The target is a ketosteroid isomerase-like protein from the Terrabacteria group. Its binding site combines one face of a helix, a largely nonpolar patch on nearby strands, and the loops around them.

Target sequence: MAATGPNLIEEFAKYFNSGDLDGLVSLYEGGAAFIPEPGTVLTDAAGLRAALQAFLDTKGTASIVSTTETVNGDLALTHSHWRIDIPGGGVLEHTSAEVTRRQADGTWRYVIDNPFGGAVLG

The starting design was a 66-residue minibinder: SELERQLKDTFFEIANGGIPELKAMTEEEKEAEFEAFAEDVKNAPPEDLLMALIMFAFRLAPRRAQ

Structure prediction before any mutation:
């Protein structure tokens, strides 16, 4: 299922909606670049965990509106239109850009994750 | 306003959640940090505020780590 495909967003949403921080972190390569806002790049495990924890602490529910993917060998570029609904009526909704890489065991992991990267593509 | 209450509730959920540096703040410190955020975004478009809040809280963690 999702474990062998280059598009990880459904697995991400599953872990997000269950509050599974360790599951979310497991989707990333060691040293993966996470871009939580323009101009900020995190490549350390503690930084990634803190950023993901802040999103989880909103108690939001993630849904995926649409995705695209382009695969070239062991690398894939994906864009995801994601939405998080927060208790009390708040909504986060954006388009991402992600790069994933096939691992030796055939699963895929994030190498670059920019939750707002799709905005550059227009 | 309802938006301001929602932002404050969300900030406190994050501050009382799983980020140790934020959880270690006193209630007075959490209130002060939210007030600083509110002042910084007082003229920002309302549709941007929830994301700005989350990023504020995330960036606050390294500053509090000292």
């Amino acid at each position: 299922m999702a474990a062998t495909g280059p598009n990880l967003i459904e697995e991400f949403a599953k872990y997000f909606n269950s509050g599974d921080l360790d599951g979310l972190v497991s989707l990333y390569e060691g040293g993966a670049a996470f871009i939580p806002e323009p101009g900020t790049v995190l490549t350390d495990a503690a930084g990634l965990r803190a950023a993901l924890q802040a999103f989880l602490d909103t108690k939001g529910t993630a849904s995926i509106v649409s995705t695209t993917e382009t695969v070239n060998g062991d690398l894939a570029l994906t864009h995801s239109h994601w939405r998080i609904d927060i208790p009390g009526g708040g909504v986060l909704e954006h388009t991402s850009a992600e790069v994933t890489r096939r691992q030796a065991d055939g699963t895929w992991r994030y190498v670059i994750d920019n939750p707002f990267g799709g905005a550059v593509l227009g | 306003s309802e938006l301001e209450r929602q932002l404050k509730d969300t900030f406190f959920e994050i501050a009382n959640g799983g980020i140790p540096e934020l959880k270690a703040m006193t209630e007075e410190e959490k209130e002060a940090e939210f007030e600083a955020f509110a002042e910084d975004v007082k003229n920002a478009p309302p549709e941007d505020l929830l994301m700005a809040l989350i990023m504020f809280a995330f960036r606050l963690a390294p500053r509090r780590a000292q």

All structures and binding effects described here were inferred by computation, not observed in experiments.

At the start, the binder's first helix and the following loop laid T10, I14 and I19 against the target helix, between Q53 and T58. The binder's fourth helix supplied a nonpolar face made of L50, M51, I54, M55 and F58, and its R59 formed a salt bridge with target E37. Each trial was made from, and compared with, the best design so far, called the parent.

In trial 1, T10M in the binder's first helix weakened the modelled interaction. Threonine had rested against target T58, whereas the variant could not be placed reliably on the target. A longer side chain may fit poorly here.

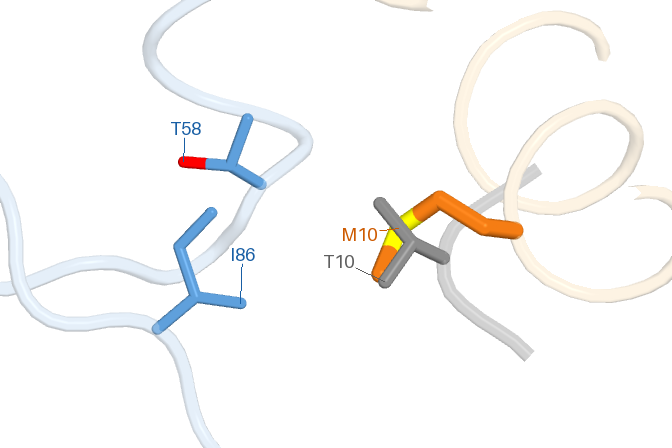
Binder mutation T10M, with the old side chain in gray, the new one in orange, and target T58 and I86 in blue. Each close-up shows one of several predicted models, with close polar atoms joined by dashes; the discussion ignores those that don't recur across predictions.

Trial 2 made R59N in the fourth helix, and predicted affinity decreased sharply. Asparagine is short and neutral, so it cannot reproduce arginine's salt bridge with target E37. No dependable model of the complex emerged, but losing that charge pair is a likely cause.

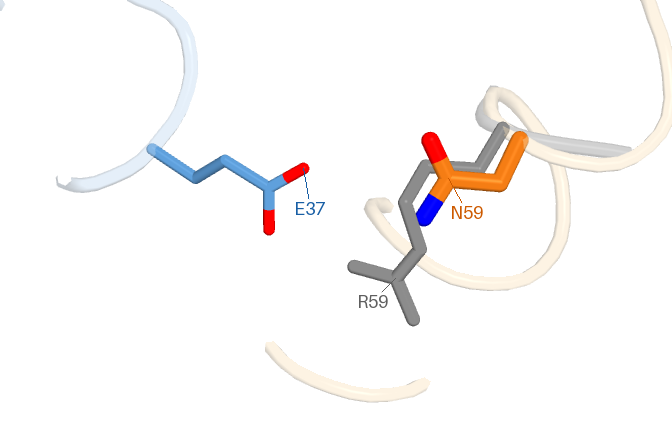
R59N beside target E37, with the variant superimposed on the parent's pose.

Trial 3, I14K in the first helix, gave a much poorer predicted binder. Isoleucine had lain against target A54, D57 and T58. The variant's position was uncertain, though a flexible, charged lysine would plausibly cover this patch less well than a branched hydrocarbon.

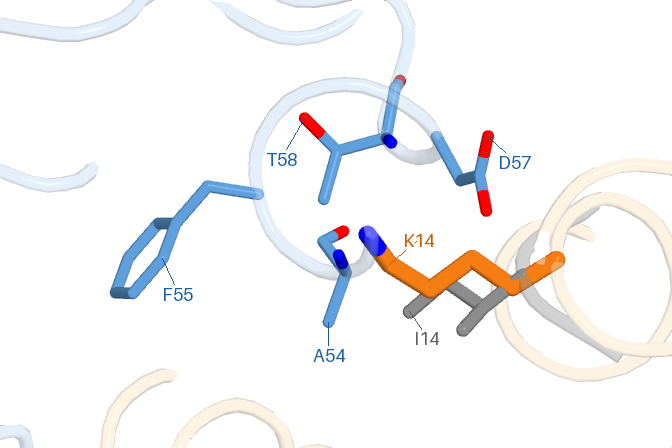
I14K overlaid on the parent's pose, with target A54, F55, D57 and T58.

In trial 4, T10Y was predicted to be harmful. As with methionine, replacing the threonine that touched target T58 left no trustworthy binding arrangement. The two results suggest that this position has little tolerance for bulk.

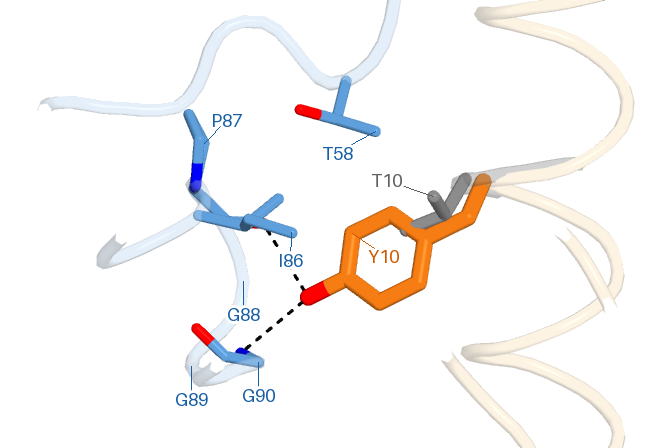
T10Y with target T58 and the stretch from I86 to G90.

Trial 5 introduced P62R in the fourth helix, and the modelled interaction became much stronger. Proline had made no consistent contact with the target, while arginine formed a salt bridge with target D44. The new charge pair probably helped, and removing a proline, which lacks the amide hydrogen used in helical hydrogen bonds, may also have steadied the helix. This variant became the parent.

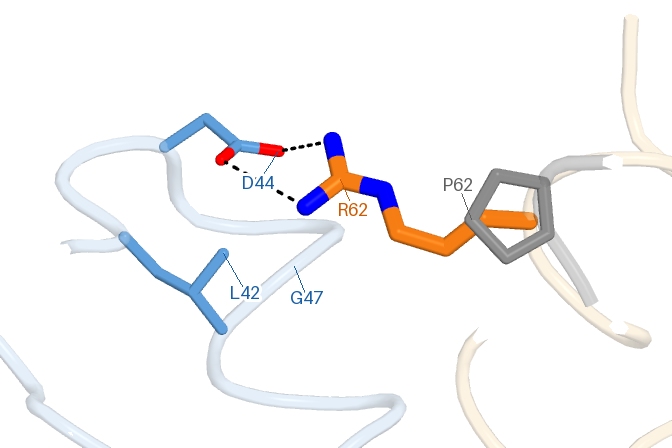
P62R with target L42, D44 and G47.

With I14H in trial 6, predicted affinity fell steeply. Isoleucine's fit against target A54, D57 and T58 gave way to a complex that could not be modelled with confidence. Histidine differs from lysine in shape, but both are polar, which points to a need for nonpolar packing here.

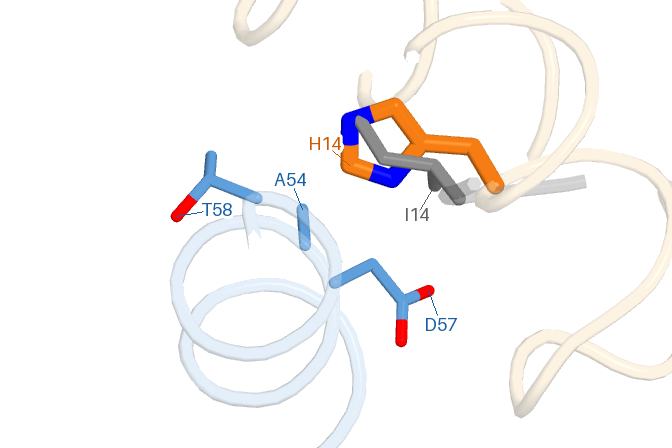
I14H with target A54, D57 and T58.

Trial 7, L50F in the fourth helix, was predicted to be harmless but offered no gain. Leucine had touched target I86, G90, V91 and L92, and phenylalanine kept all but V91. These strands seemed to accept either hydrophobic side chain, and the parent kept its leucine.

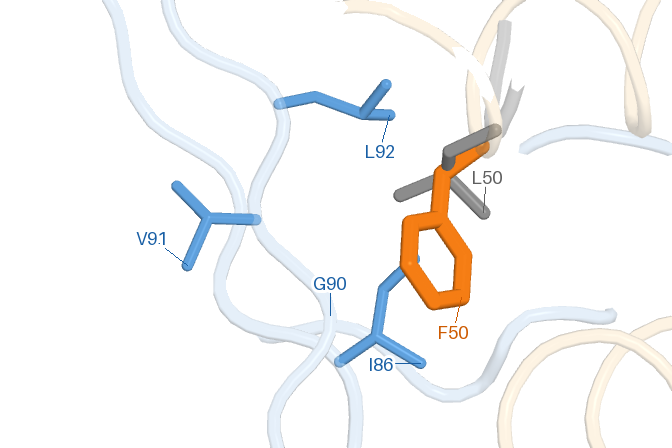
L50F with target I86, G90, V91 and L92.

In trial 8, F58W, further along the same helix, produced a poorer predicted binder. Phenylalanine had sat against target L42, G47, A50 and A51. Tryptophan gave up G47 and added target P36 and T40. Its wider reach brought no benefit, perhaps because the larger ring crowded the interface.

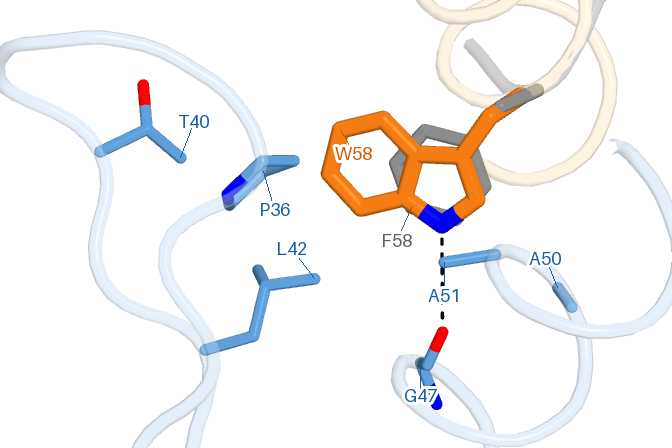
F58W with target P36, T40, L42, G47, A50 and A51.

Trial 9 combined I14R with G18H in the following loop, and the modelled interaction became far weaker. In the parent, I14 had covered part of the target helix and the backbone of G18 had hydrogen-bonded to target D57. The variant had no reliable placement. Arginine again put a polar group at position 14, and histidine may have restricted a loop shape that glycine allowed, but their effects could not be separated.

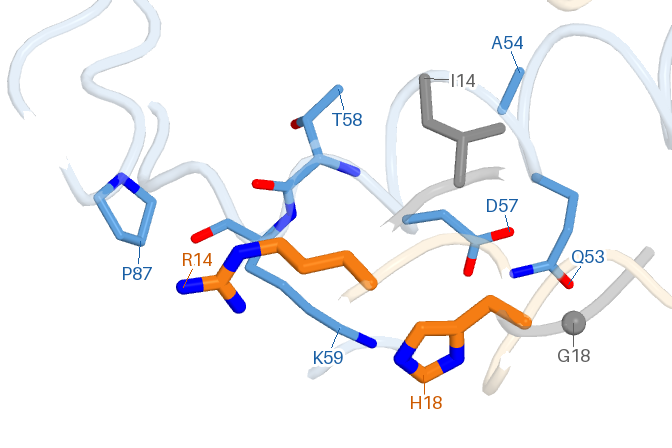
I14R and G18H superimposed on the parent's pose, near target Q53, A54, D57 and T58.

Trial 10 made F58I, and predicted affinity increased. Isoleucine kept the contact with target A51 and exchanged L42, G47 and A50 for P36 and A54. Elsewhere, binder M55 gained contact with target F116 and binder R59 added packing against target E37, while binder L50 and M51 both lost target L92 and M51 also lost target F55. The smaller side chain may have let the fourth helix settle differently. F58I joined P62R in the parent.

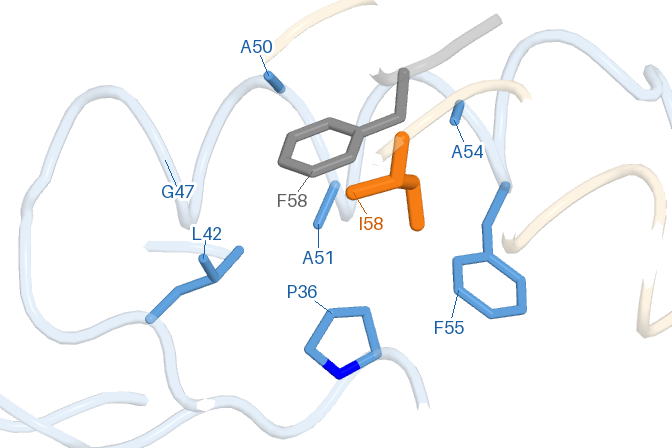
F58I with target P36, L42, G47, A50, A51 and A54.

Trial 11 paired D48L with I58Y, both in the fourth helix, and was predicted to be very harmful. Binder position 48 had no stable target contact with either residue. Tyrosine returned to the patch that phenylalanine had occupied, target L42, G47, A50 and A51, and binder R59 lost its extra packing on target E37. This fits a preference against large rings at position 58, although D48L may have contributed by affecting the binder itself.

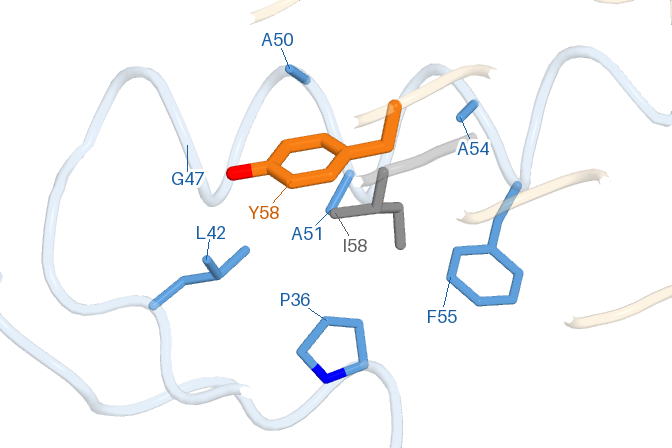
I58Y with target P36, L42, G47, A50, A51 and A54.

In trial 12, the loop mutation I19V left predicted affinity about the same. Valine, one carbon smaller, still reached target Q53 and A54, which may explain the tolerance, although binder I58 lost touch with A54. The mutation was not carried forward.

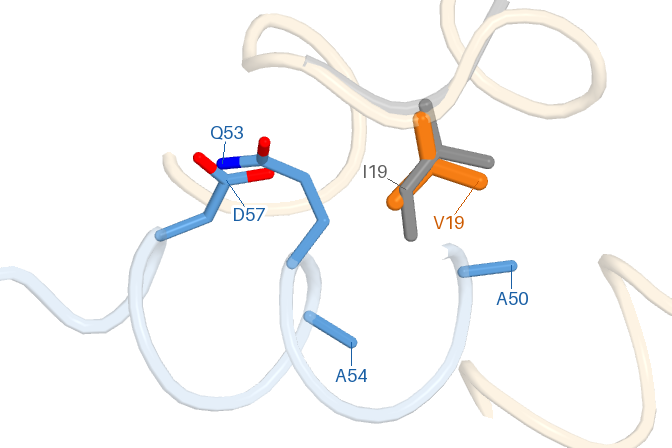
I19V with target A50, Q53, A54 and D57.

Trial 13 brought together E13N in the first helix and M55Q in the fourth, giving a better predicted binder. Glutamate had only grazed target D57 and K59, whereas asparagine rested against K59. Methionine had contacted target E37 and F116; glutamine kept E37, let go of F116 and hydrogen-bonded to the backbone of target P36. An amide suits exposed loop backbone, but this trial alone could not assign the credit. Both mutations entered the parent.

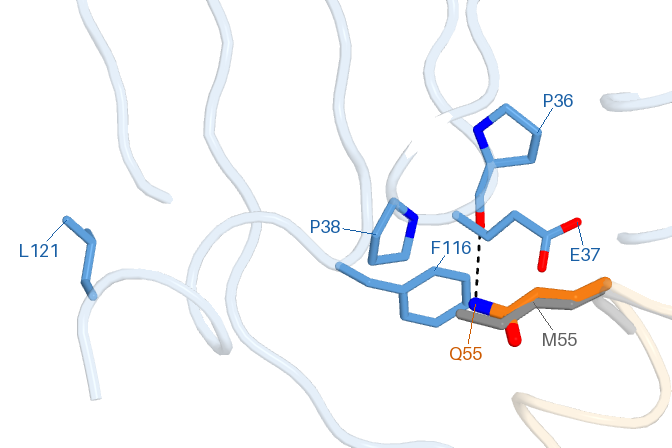
M55Q with target P36, E37, P38 and F116.

In trial 14, Q55H weakened the modelled interaction. Histidine kept both the hydrogen bond to target P36 and the contact with E37, so its own contacts did not explain the result. The rigid ring may have displaced its neighbours: binder I58 moved from target P36 to A54, binder M51 traded target H94 for F55 and L92, and binder L50 lost target V91.

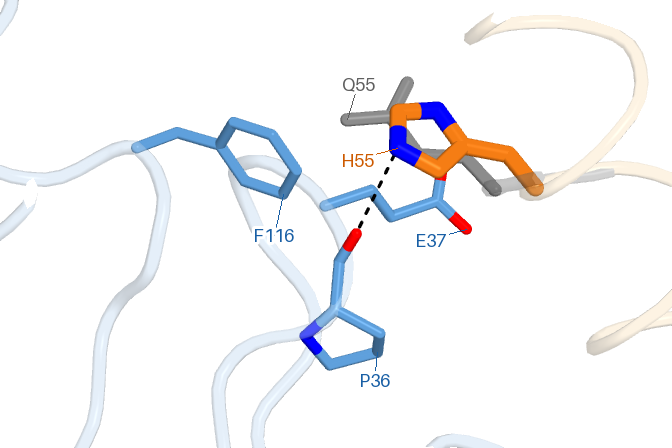
Q55H with target P36, E37 and F116.

Trial 15 combined Q55G and R62Y, and predicted affinity decreased. Glycine lost the hydrogen bond to target P36 and hardly reached E37. Tyrosine kept arginine's contact with target L42 and added G47, but replaced the salt bridge to D44 with a hydrogen bond. Either mutation could be responsible, and glycine also tends to destabilize helices.

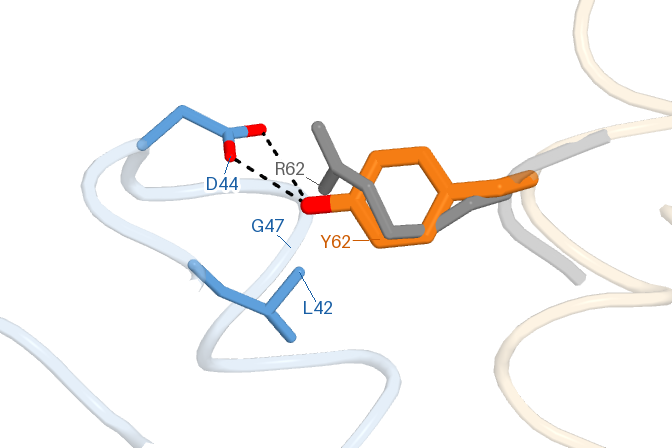
R62Y with target L42, D44 and G47.

Trial 16 restored the starting residue with N13E, which was predicted to be harmless, with no clear change either way. Glutamate lay against target K59 just as asparagine had. Since the variant still carried Q55, the gain in trial 13 probably came mainly from M55Q. The parent retained N13.

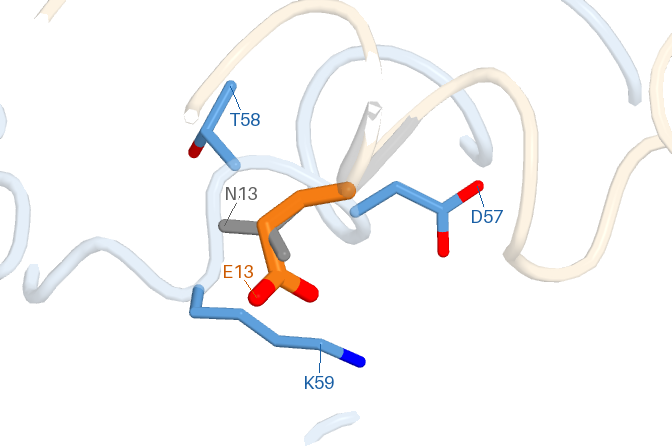
N13E with target D57, T58 and K59.

In trial 17, L50H together with Q55L gave a poorer predicted binder. Histidine stayed on target I86, G90 and L92 but lost V91, while leucine touched target P36 and E37 without the hydrogen bond. A polar ring now faced nonpolar strands and a hydrocarbon faced a polar loop, and either mismatch may have mattered.

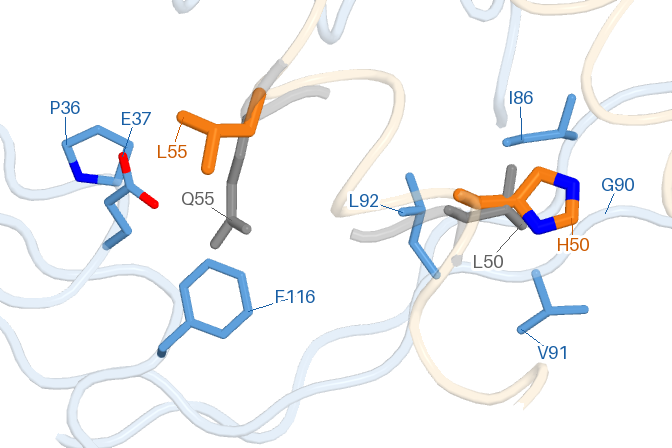
L50H and Q55L with target P36, E37, I86, G90, V91 and L92.

The best design overall came from trial 13. It carried E13N, M55Q, F58I and P62R, had a confidently modelled interface, and was a far better predicted binder than the start.

Its sequence: SELERQLKDTFFNIANGGIPELKAMTEEEKEAEFEAFAEDVKNAPPEDLLMALIQFAIRLARRRAQ

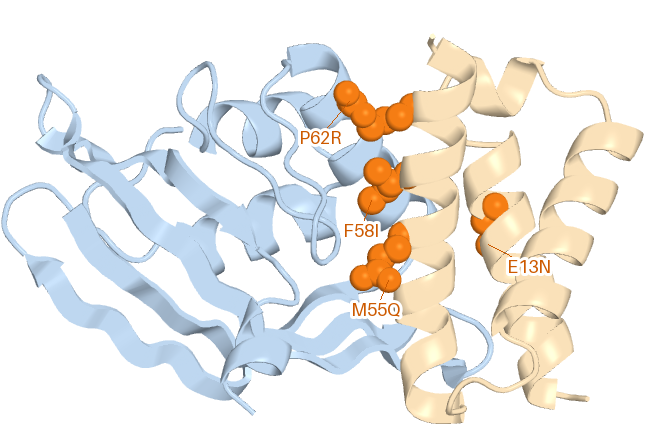
The final complex, with the target in pale blue, the binder in pale orange, and side chains that differ from the start as orange spheres.

Against this target, the predictions favored a compact nonpolar centre bordered by specific polar contacts. On the target helix, that meant a small threonine at binder position 10, isoleucine at 14, and isoleucine or valine at 19, with the backbone of G18 bonded to target D57. On the target strands, binder position 50 took leucine or phenylalanine, alongside the binder's M51 and I54, which were never varied. At binder position 58, isoleucine against target P36 and A51 was preferred to aromatic rings.

Along the target's loops, the predictions favored binder Q55 for the backbone of target P36, and binder R59 and R62 for target E37 and D44. Binder position 13 accepted asparagine or glutamate. They disfavored bulk at binder positions 10 and 58, polar or charged residues at 14, histidine at 55, and designs lacking either arginine.